Mutating a minibinder against an anti-sigma factor antagonist

We began with a helical minibinder of 76 residues, which could not be placed on its target with any confidence. That target was an anti-sigma factor antagonist from Dactylosporangium, or possibly one domain of it.

Target sequence: MQGRIGGGTVIVVRGDLDYGAAARFRACVERALQPPPGTLYLDLRLVTFVDSSGIGALVAAHGLSERAGSRLVLENPSGALVRTLRTAGLVTLFNLPPA

Starting design: SEEAEELLKIVNAASEGLIYAFVNFGIDEKVVKKLMDHMLKASKKYAEEKKLPEEVKKKVDNIFDKLEKRIEELKQ

Co-folded model of the target and the binder:
């Protein structure tokens, strides 16, 4: 699920990012930051649903990355996820492009 | 309205997510409070842009007030 592309580290997230997946996702993020890459990419192309726990997991991944000195980038989020993050005021946290 | 319900649903989900991150990921309180302020401002801006009733903005305020209180309680 994890790989390196262009000198960064990529985590490919599949399926629902919900309460059941959040702990596994956290563990993946923590492992990817040991040692921290320059940039940690989260590829969300295969993410089908994100609930409150999933939003929390993304926020926490940002916090963990920032503490470790890595930049966190979300790639290929669904339109629904982008809309949710924009409405919640979290777009700038993840360096997502405007509309 | 449907837009008011959507906003409140998203704000509640984000609030719960922030608590989850604080408790389970140990993110710094200052980061939490900075995000809370950012989320509150964005939510009110959305409500203004969609011309939602003032009571919707008050509900948003209540959600963030509860979030702040929960963070304070969890610090102890």
């Amino acid at each position: 699920m994890q790989g390196r592309i262009g000198g960064g580290t990529v985590i490919v997230v599949r399926g629902d990012l919900d309460y059941g997946a959040a702990a596994r996702f956290r563990a993946c993020v923590e492992r990817a930051l040991q040692p921290p890459p320059g940039t940690l990419y989260l590829d969300l192309r295969l993410v089908t649903f994100v609930d409150s726990s999933g939003i929390g997991a993304l926020v926490a991944a940002h916090g963990l990355s920032e503490r470790a000195g890595s930049r966190l980038v979300l790639e290929n989020p669904s339109g629904a996820l982008v809309r949710t993050l924009r409405t919640a005021g979290l777009v700038t946290l993840f360096n997502l492009p405007p509309a | 309205s449907e837009e008011a319900e959507e906003l409140l649903k998203i704000v509640n989900a984000a609030s719960e997510g922030l608590i989850y991150a604080f408790v389970n990921f140990g993110i710094d309180e200052k980061v939490v409070k900075k995000l809370m302020d950012h989320m509150l401002k964005a939510s009110k801006k959305y409500a203004e842009e969609k011309k939602l009733p003032e009571e919707v903005k008050k509900k948003v305020d209540n959600i963030f007030d509860k979030l702040e209180k929960r963070i304070e309680e969890l610090k102890q």

Every structure and outcome here came from computed predictions, with nothing measured at the bench. Each variant was made from the running best and compared with it.

1. The first variant, A14Y with G17N, was predicted to bind the target worse than the running best. Both mutations enlarged small residues in the binder's first helix. Neither design had a dependable pose, so contacts could not explain the drop, and we kept the starting design.

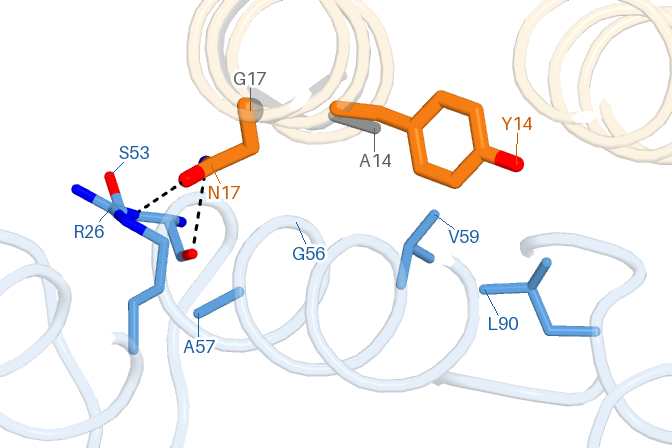
G17N and A14Y near target R26, G56, V59 and L90, with the old binder laid onto the new pose, old side chains in gray, new ones in orange and target residues in blue. The close-ups each come from a single predicted structure, whose polar contacts are dashed; the discussion ignores those that don't recur across predictions.

2. For the A13L variant, predicted affinity rose sharply. The binder now had a definite pose, with this first-helix leucine resting against target D51 and S52. Its longer, nonpolar side chain probably reached a surface that alanine could not. This became the running best.

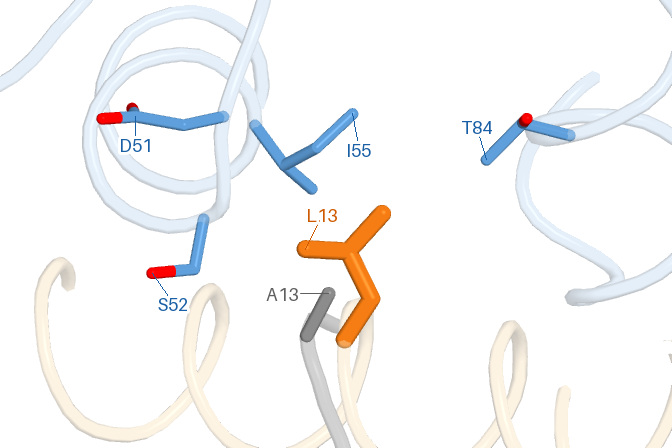
A13L with target D51, S52, I55 and T84.

3. With E16Q, the modelled interaction was essentially undisturbed. Glutamate and glutamine, also on the first helix, each just grazed target S52, so the charge seemed to matter little. We kept glutamate.

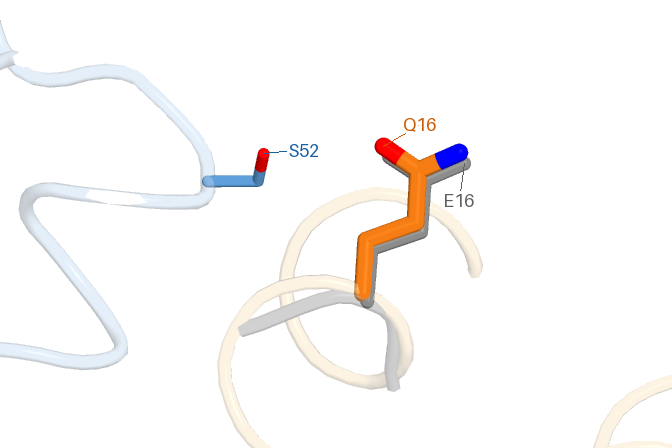
E16Q beside target S52.

4. The variant combining L13Y and F25T was predicted to be a far worse binder. Binder L13 had lain against target D51 and S52, and F25, further along the helix, had covered target A22, A23, R26, G56, A57 and A60. Afterwards the pose was uncertain. Tyrosine may have been too bulky, or threonine too short, but we could not separate the two.

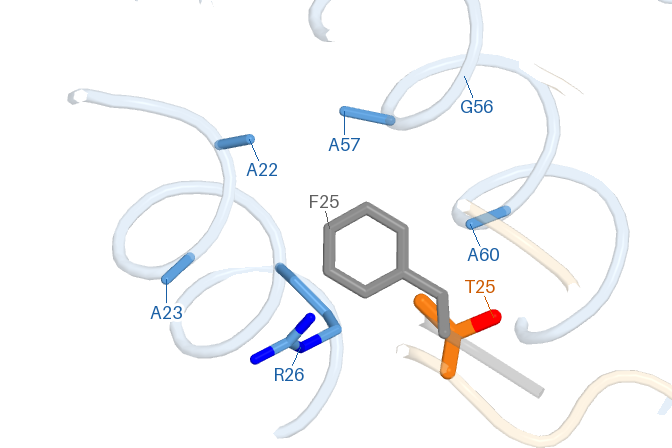
F25T among target A22, A23, R26, G56, A57 and A60.

5. For L13H, computed affinity fell. Where leucine had sat snugly against target D51 and S52, histidine only brushed S52 and I55. A flat, polar ring apparently fitted this surface less well, and leucine stayed.

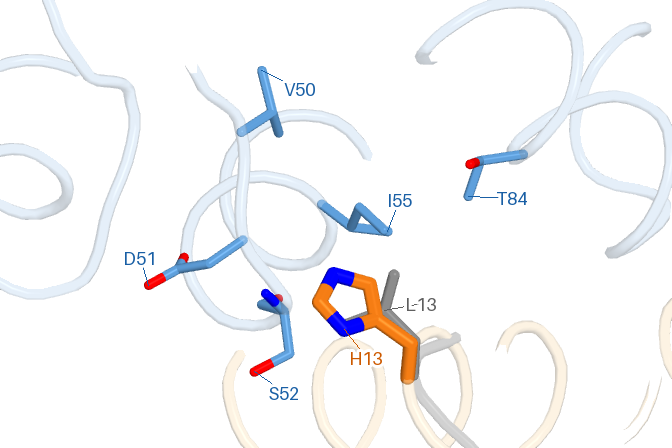
L13H with target V50, D51, S52, I55 and T84.

6. Under L7R and I10L together, both early in the first helix, the predicted interaction was undermined. Binder L7 had hardly reached target T87, whereas arginine leaned on it and made a hydrogen bond. Position 10 kept target T84 and T87 but traded A88 for R83, and binder H38 gained a hydrogen bond to the backbone of target G89. The added bonds did not bring an improvement, and neither mutation could be blamed individually.

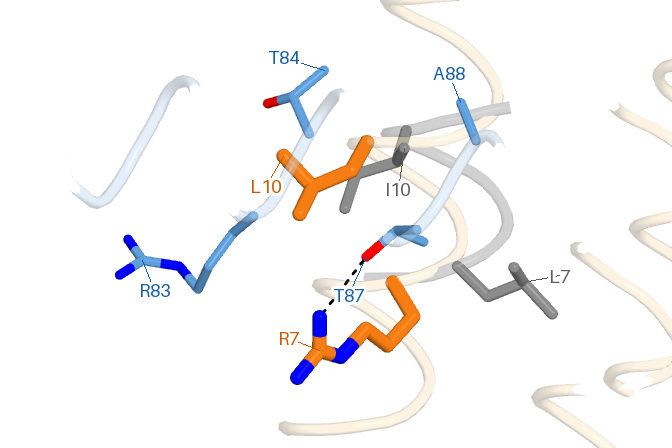
I10L and L7R with target R83, T84, T87 and A88.

7. The L18I variant was predicted to bind about as well as the running best. Leucine, midway along the first helix, had skimmed target V59, and isoleucine pressed against it more fully. Either nonpolar isomer seemed acceptable beside that valine, so leucine remained.

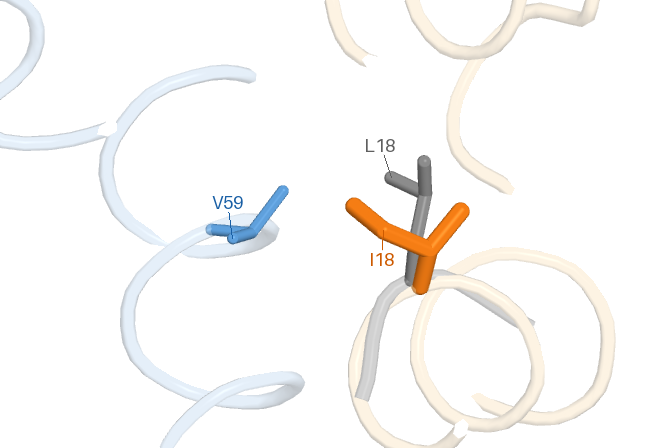
L18I beside target V59.

8. For M39H, in the binder's second helix, expected affinity dropped. Methionine had nestled against target A88 and L90. Histidine kept A88 and hydrogen-bonded to its backbone but lost L90, which binder L35 now contacted. I would infer that this nonpolar patch suited a flexible, greasy side chain better than a polar ring.

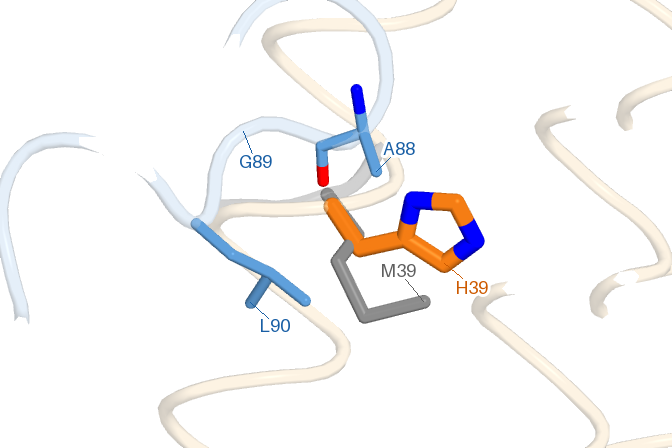
M39H with target A88, G89 and L90.

9. Through H38R, the modelled interaction was greatly reinforced. Histidine, on the second helix, had made only glancing contact with target G89, while arginine formed a hydrogen bond with target T92. Its length probably brought that hydroxyl within reach. The running best now carried A13L and H38R.

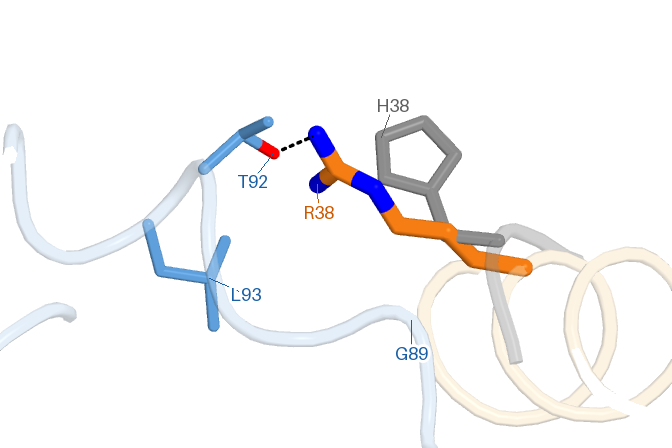
H38R with target G89, T92 and L93.

10. As a binder, the Y20F variant was predicted to match the running best. On the first helix, tyrosine had rested against target Y19 and S53; phenylalanine kept both and added A22. The hydroxyl looked dispensable, but without a clear gain the mutation was set aside.

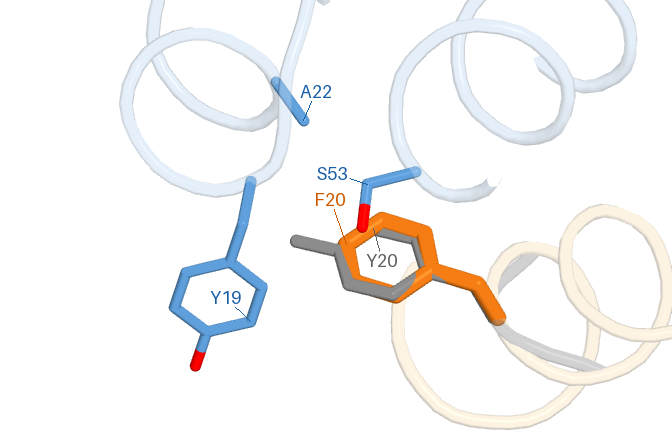
Y20F with target Y19, A22 and S53.

11. For L18H with F25L, predicted affinity fell steeply. Binder L18 had lightly touched target V59, and F25 had covered its alanine-rich patch while making a backbone hydrogen bond with target R26. The variant could no longer be placed reliably. A polar ring beside valine or a smaller residue on the patch might have been responsible; this pair alone could not tell us.

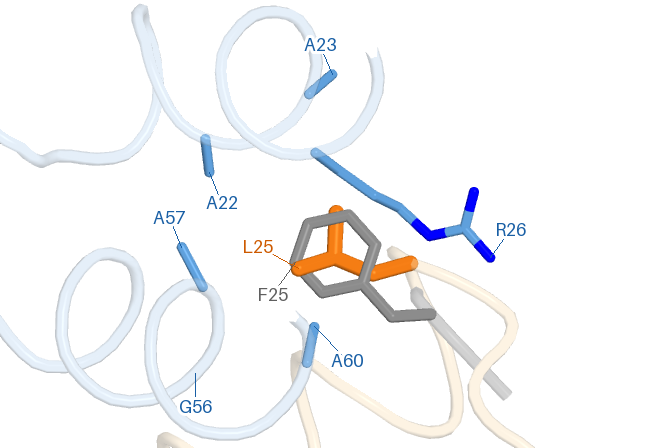
F25L among target A22, A23, R26, G56, A57 and A60.

12. With L13Q and M39F, the computed interaction was severely undermined, and the pose became uncertain. Binder L13 had been in contact with target D51, S52 and I55, and M39 with target L90. One mutation added polarity and the other a rigid ring, so either could have disrupted the fit.

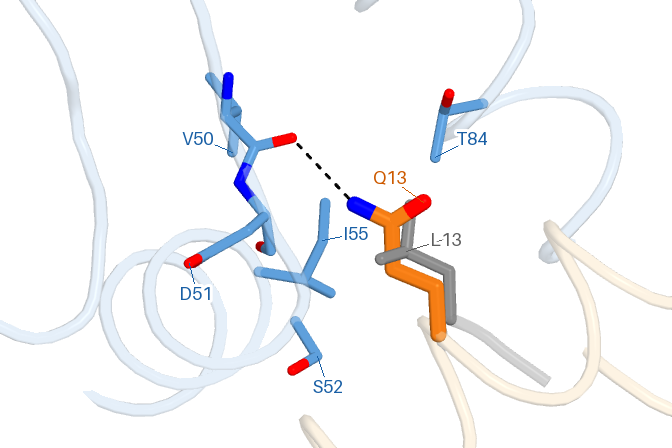
L13Q with target V50, D51, S52, I55 and T84.

13. The F25E variant was predicted to be about as good a binder as the running best. Glutamate gave up target A22, A23, G56 and A57, kept R26 and A60, and formed a salt bridge with R26. Binder Y20 also picked up target G56. These gains plausibly offset the lost nonpolar contact, so an aromatic ring was not essential. Still, phenylalanine stayed.

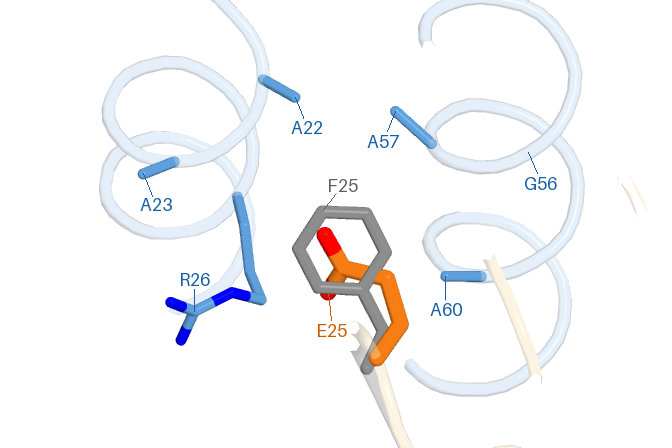
F25E among target A22, A23, R26, G56, A57 and A60.

14. For A14E, modelled affinity plunged. The binder's alanine had sat just within reach of target I55, A88 and L90, and with glutamate no trustworthy pose remained. A larger, charged group was probably hard to accommodate among those nonpolar neighbours.

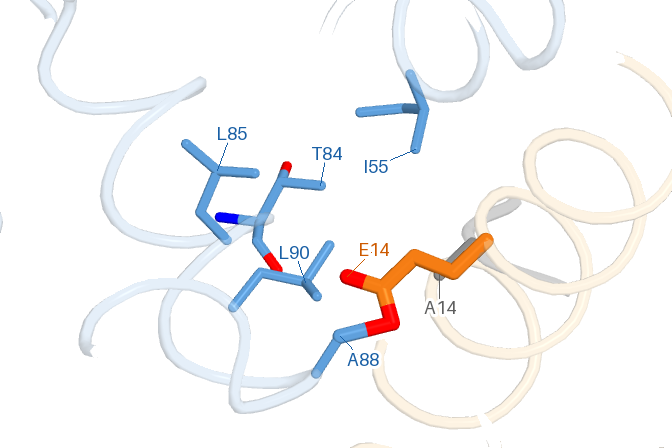
A14E with target I55, T84, L85, A88 and L90.

15. Owing to G17Y and L18Y, the predicted interaction was badly weakened. Binder G17 had lain lightly against target S52, I55 and G56, and L18 against V59. With both tyrosines, the binder's placement was in doubt. Crowding was a likely cause, since glycine lets helices approach closely, though neither mutation was tested alone.

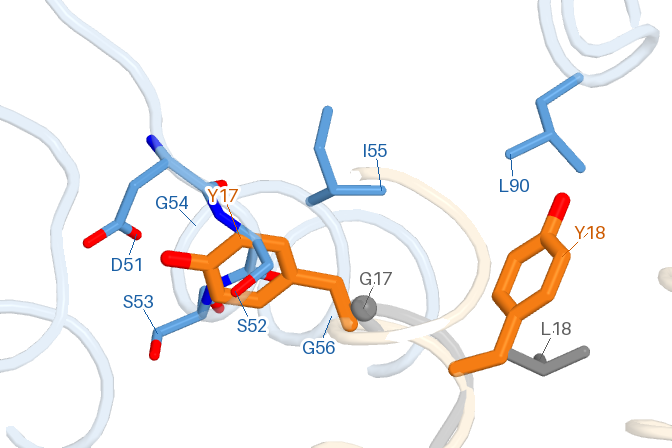
G17Y and L18Y near target S52, I55, G56 and L90, with the variant laid onto the earlier design's pose.

16. The A42L variant was predicted to bind far worse than the running best. Alanine, on the second helix, had grazed target T87, A88 and G89. Leucine bore on G89 alone, and binder F25 lost target A23. The extra bulk may have wedged against the target's loop and shifted the binder.

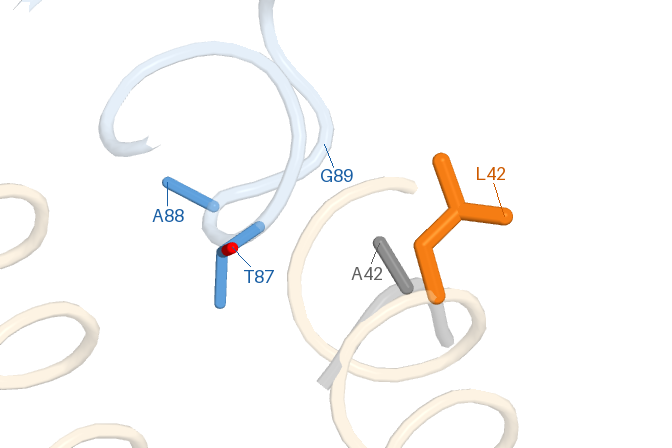
A42L with target T87, A88 and G89.

17. For M39G, expected affinity declined. Methionine had leaned on target L90, whereas glycine only skirted T87, A88 and G89, and binder I10 lost target A88. As with histidine, the loss of direct contact with L90 was a plausible cause. Glycine also tends to loosen a helix.

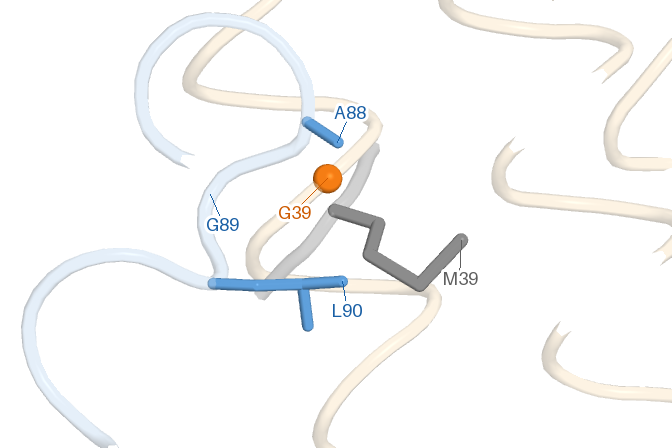
M39G with target A88, G89 and L90.

18. With Y20F and F25L together, the modelled interaction was reinforced. Binder F20 added target A22 to Y19 and S53. L25 kept target A22, R26, A57, A60 and the backbone hydrogen bond, but released A23 and G56, while binder L13 lost target D51 and I55. These contacts did not readily explain the gain. Y20F alone had been neutral, suggesting that leucine helped, by itself or in partnership, and L18H now looked the likelier problem in variant 11. Both mutations joined the running best.

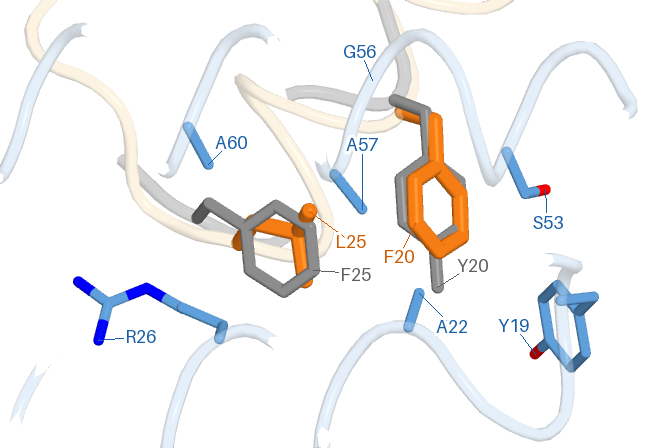
F25L and Y20F with target Y19, A22, R26, S53, G56, A57 and A60.

19. On this new background, the E16Q variant was predicted to bind about as well as the running best. Once again, both side chains merely brushed target S52, consistent with a peripheral position, and glutamate stayed.

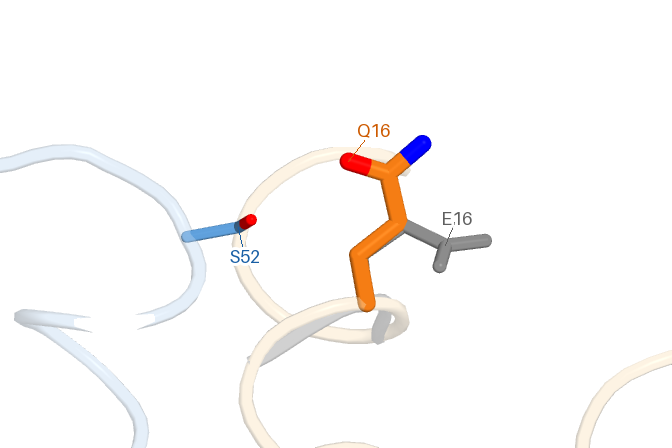
E16Q next to target S52.

The best design overall was therefore variant 18, carrying A13L, Y20F, F25L and H38R. It had a confidently modelled interface and was predicted to bind far better than the starting design.

Final design: SEEAEELLKIVNLASEGLIFAFVNLGIDEKVVKKLMDRMLKASKKYAEEKKLPEEVKKKVDNIFDKLEKRIEELKQ

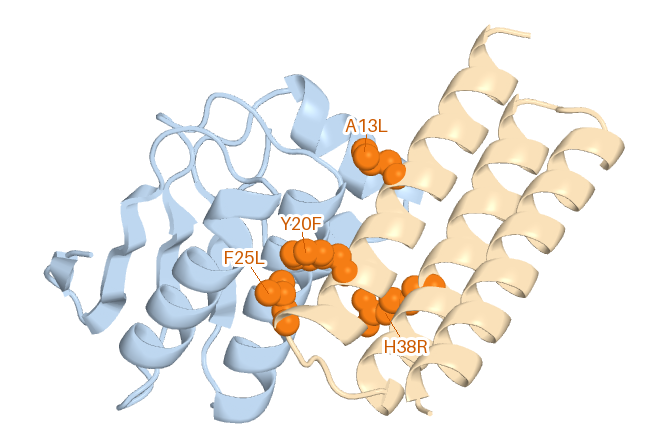
The whole final complex, with the target in pale blue, the binder in pale orange and side chains that differ from the start as orange spheres.

So what did this target want? The predictions favored a largely nonpolar face. On the binder's first helix, that meant I10 against target T84, T87 and A88, leucine at 13 against S52, and A21 against G56. An aromatic ring at 20 met target Y19, A22 and S53, and leucine at 25 met A22, R26, A57 and A60, with I27 in the following loop also reaching A60.

On the second helix, the predictions favored methionine at 39 against target L90 and arginine at 38, although the arginine's hydrogen bond to T92 was not among the final design's main contacts. Binder L35 met target L93, Y46 met T87, and K34 formed a salt bridge with E66, though these positions were never varied.

Above all, the predictions favored keeping binder positions 14 and 42 small, and probably 17 too. They argued against histidine at 13 or 39, glycine at 39, and, more tentatively, rings at 18. Extra hydrogen bonds were no guarantee of better predicted binding, particularly when they came at the expense of a nonpolar contact.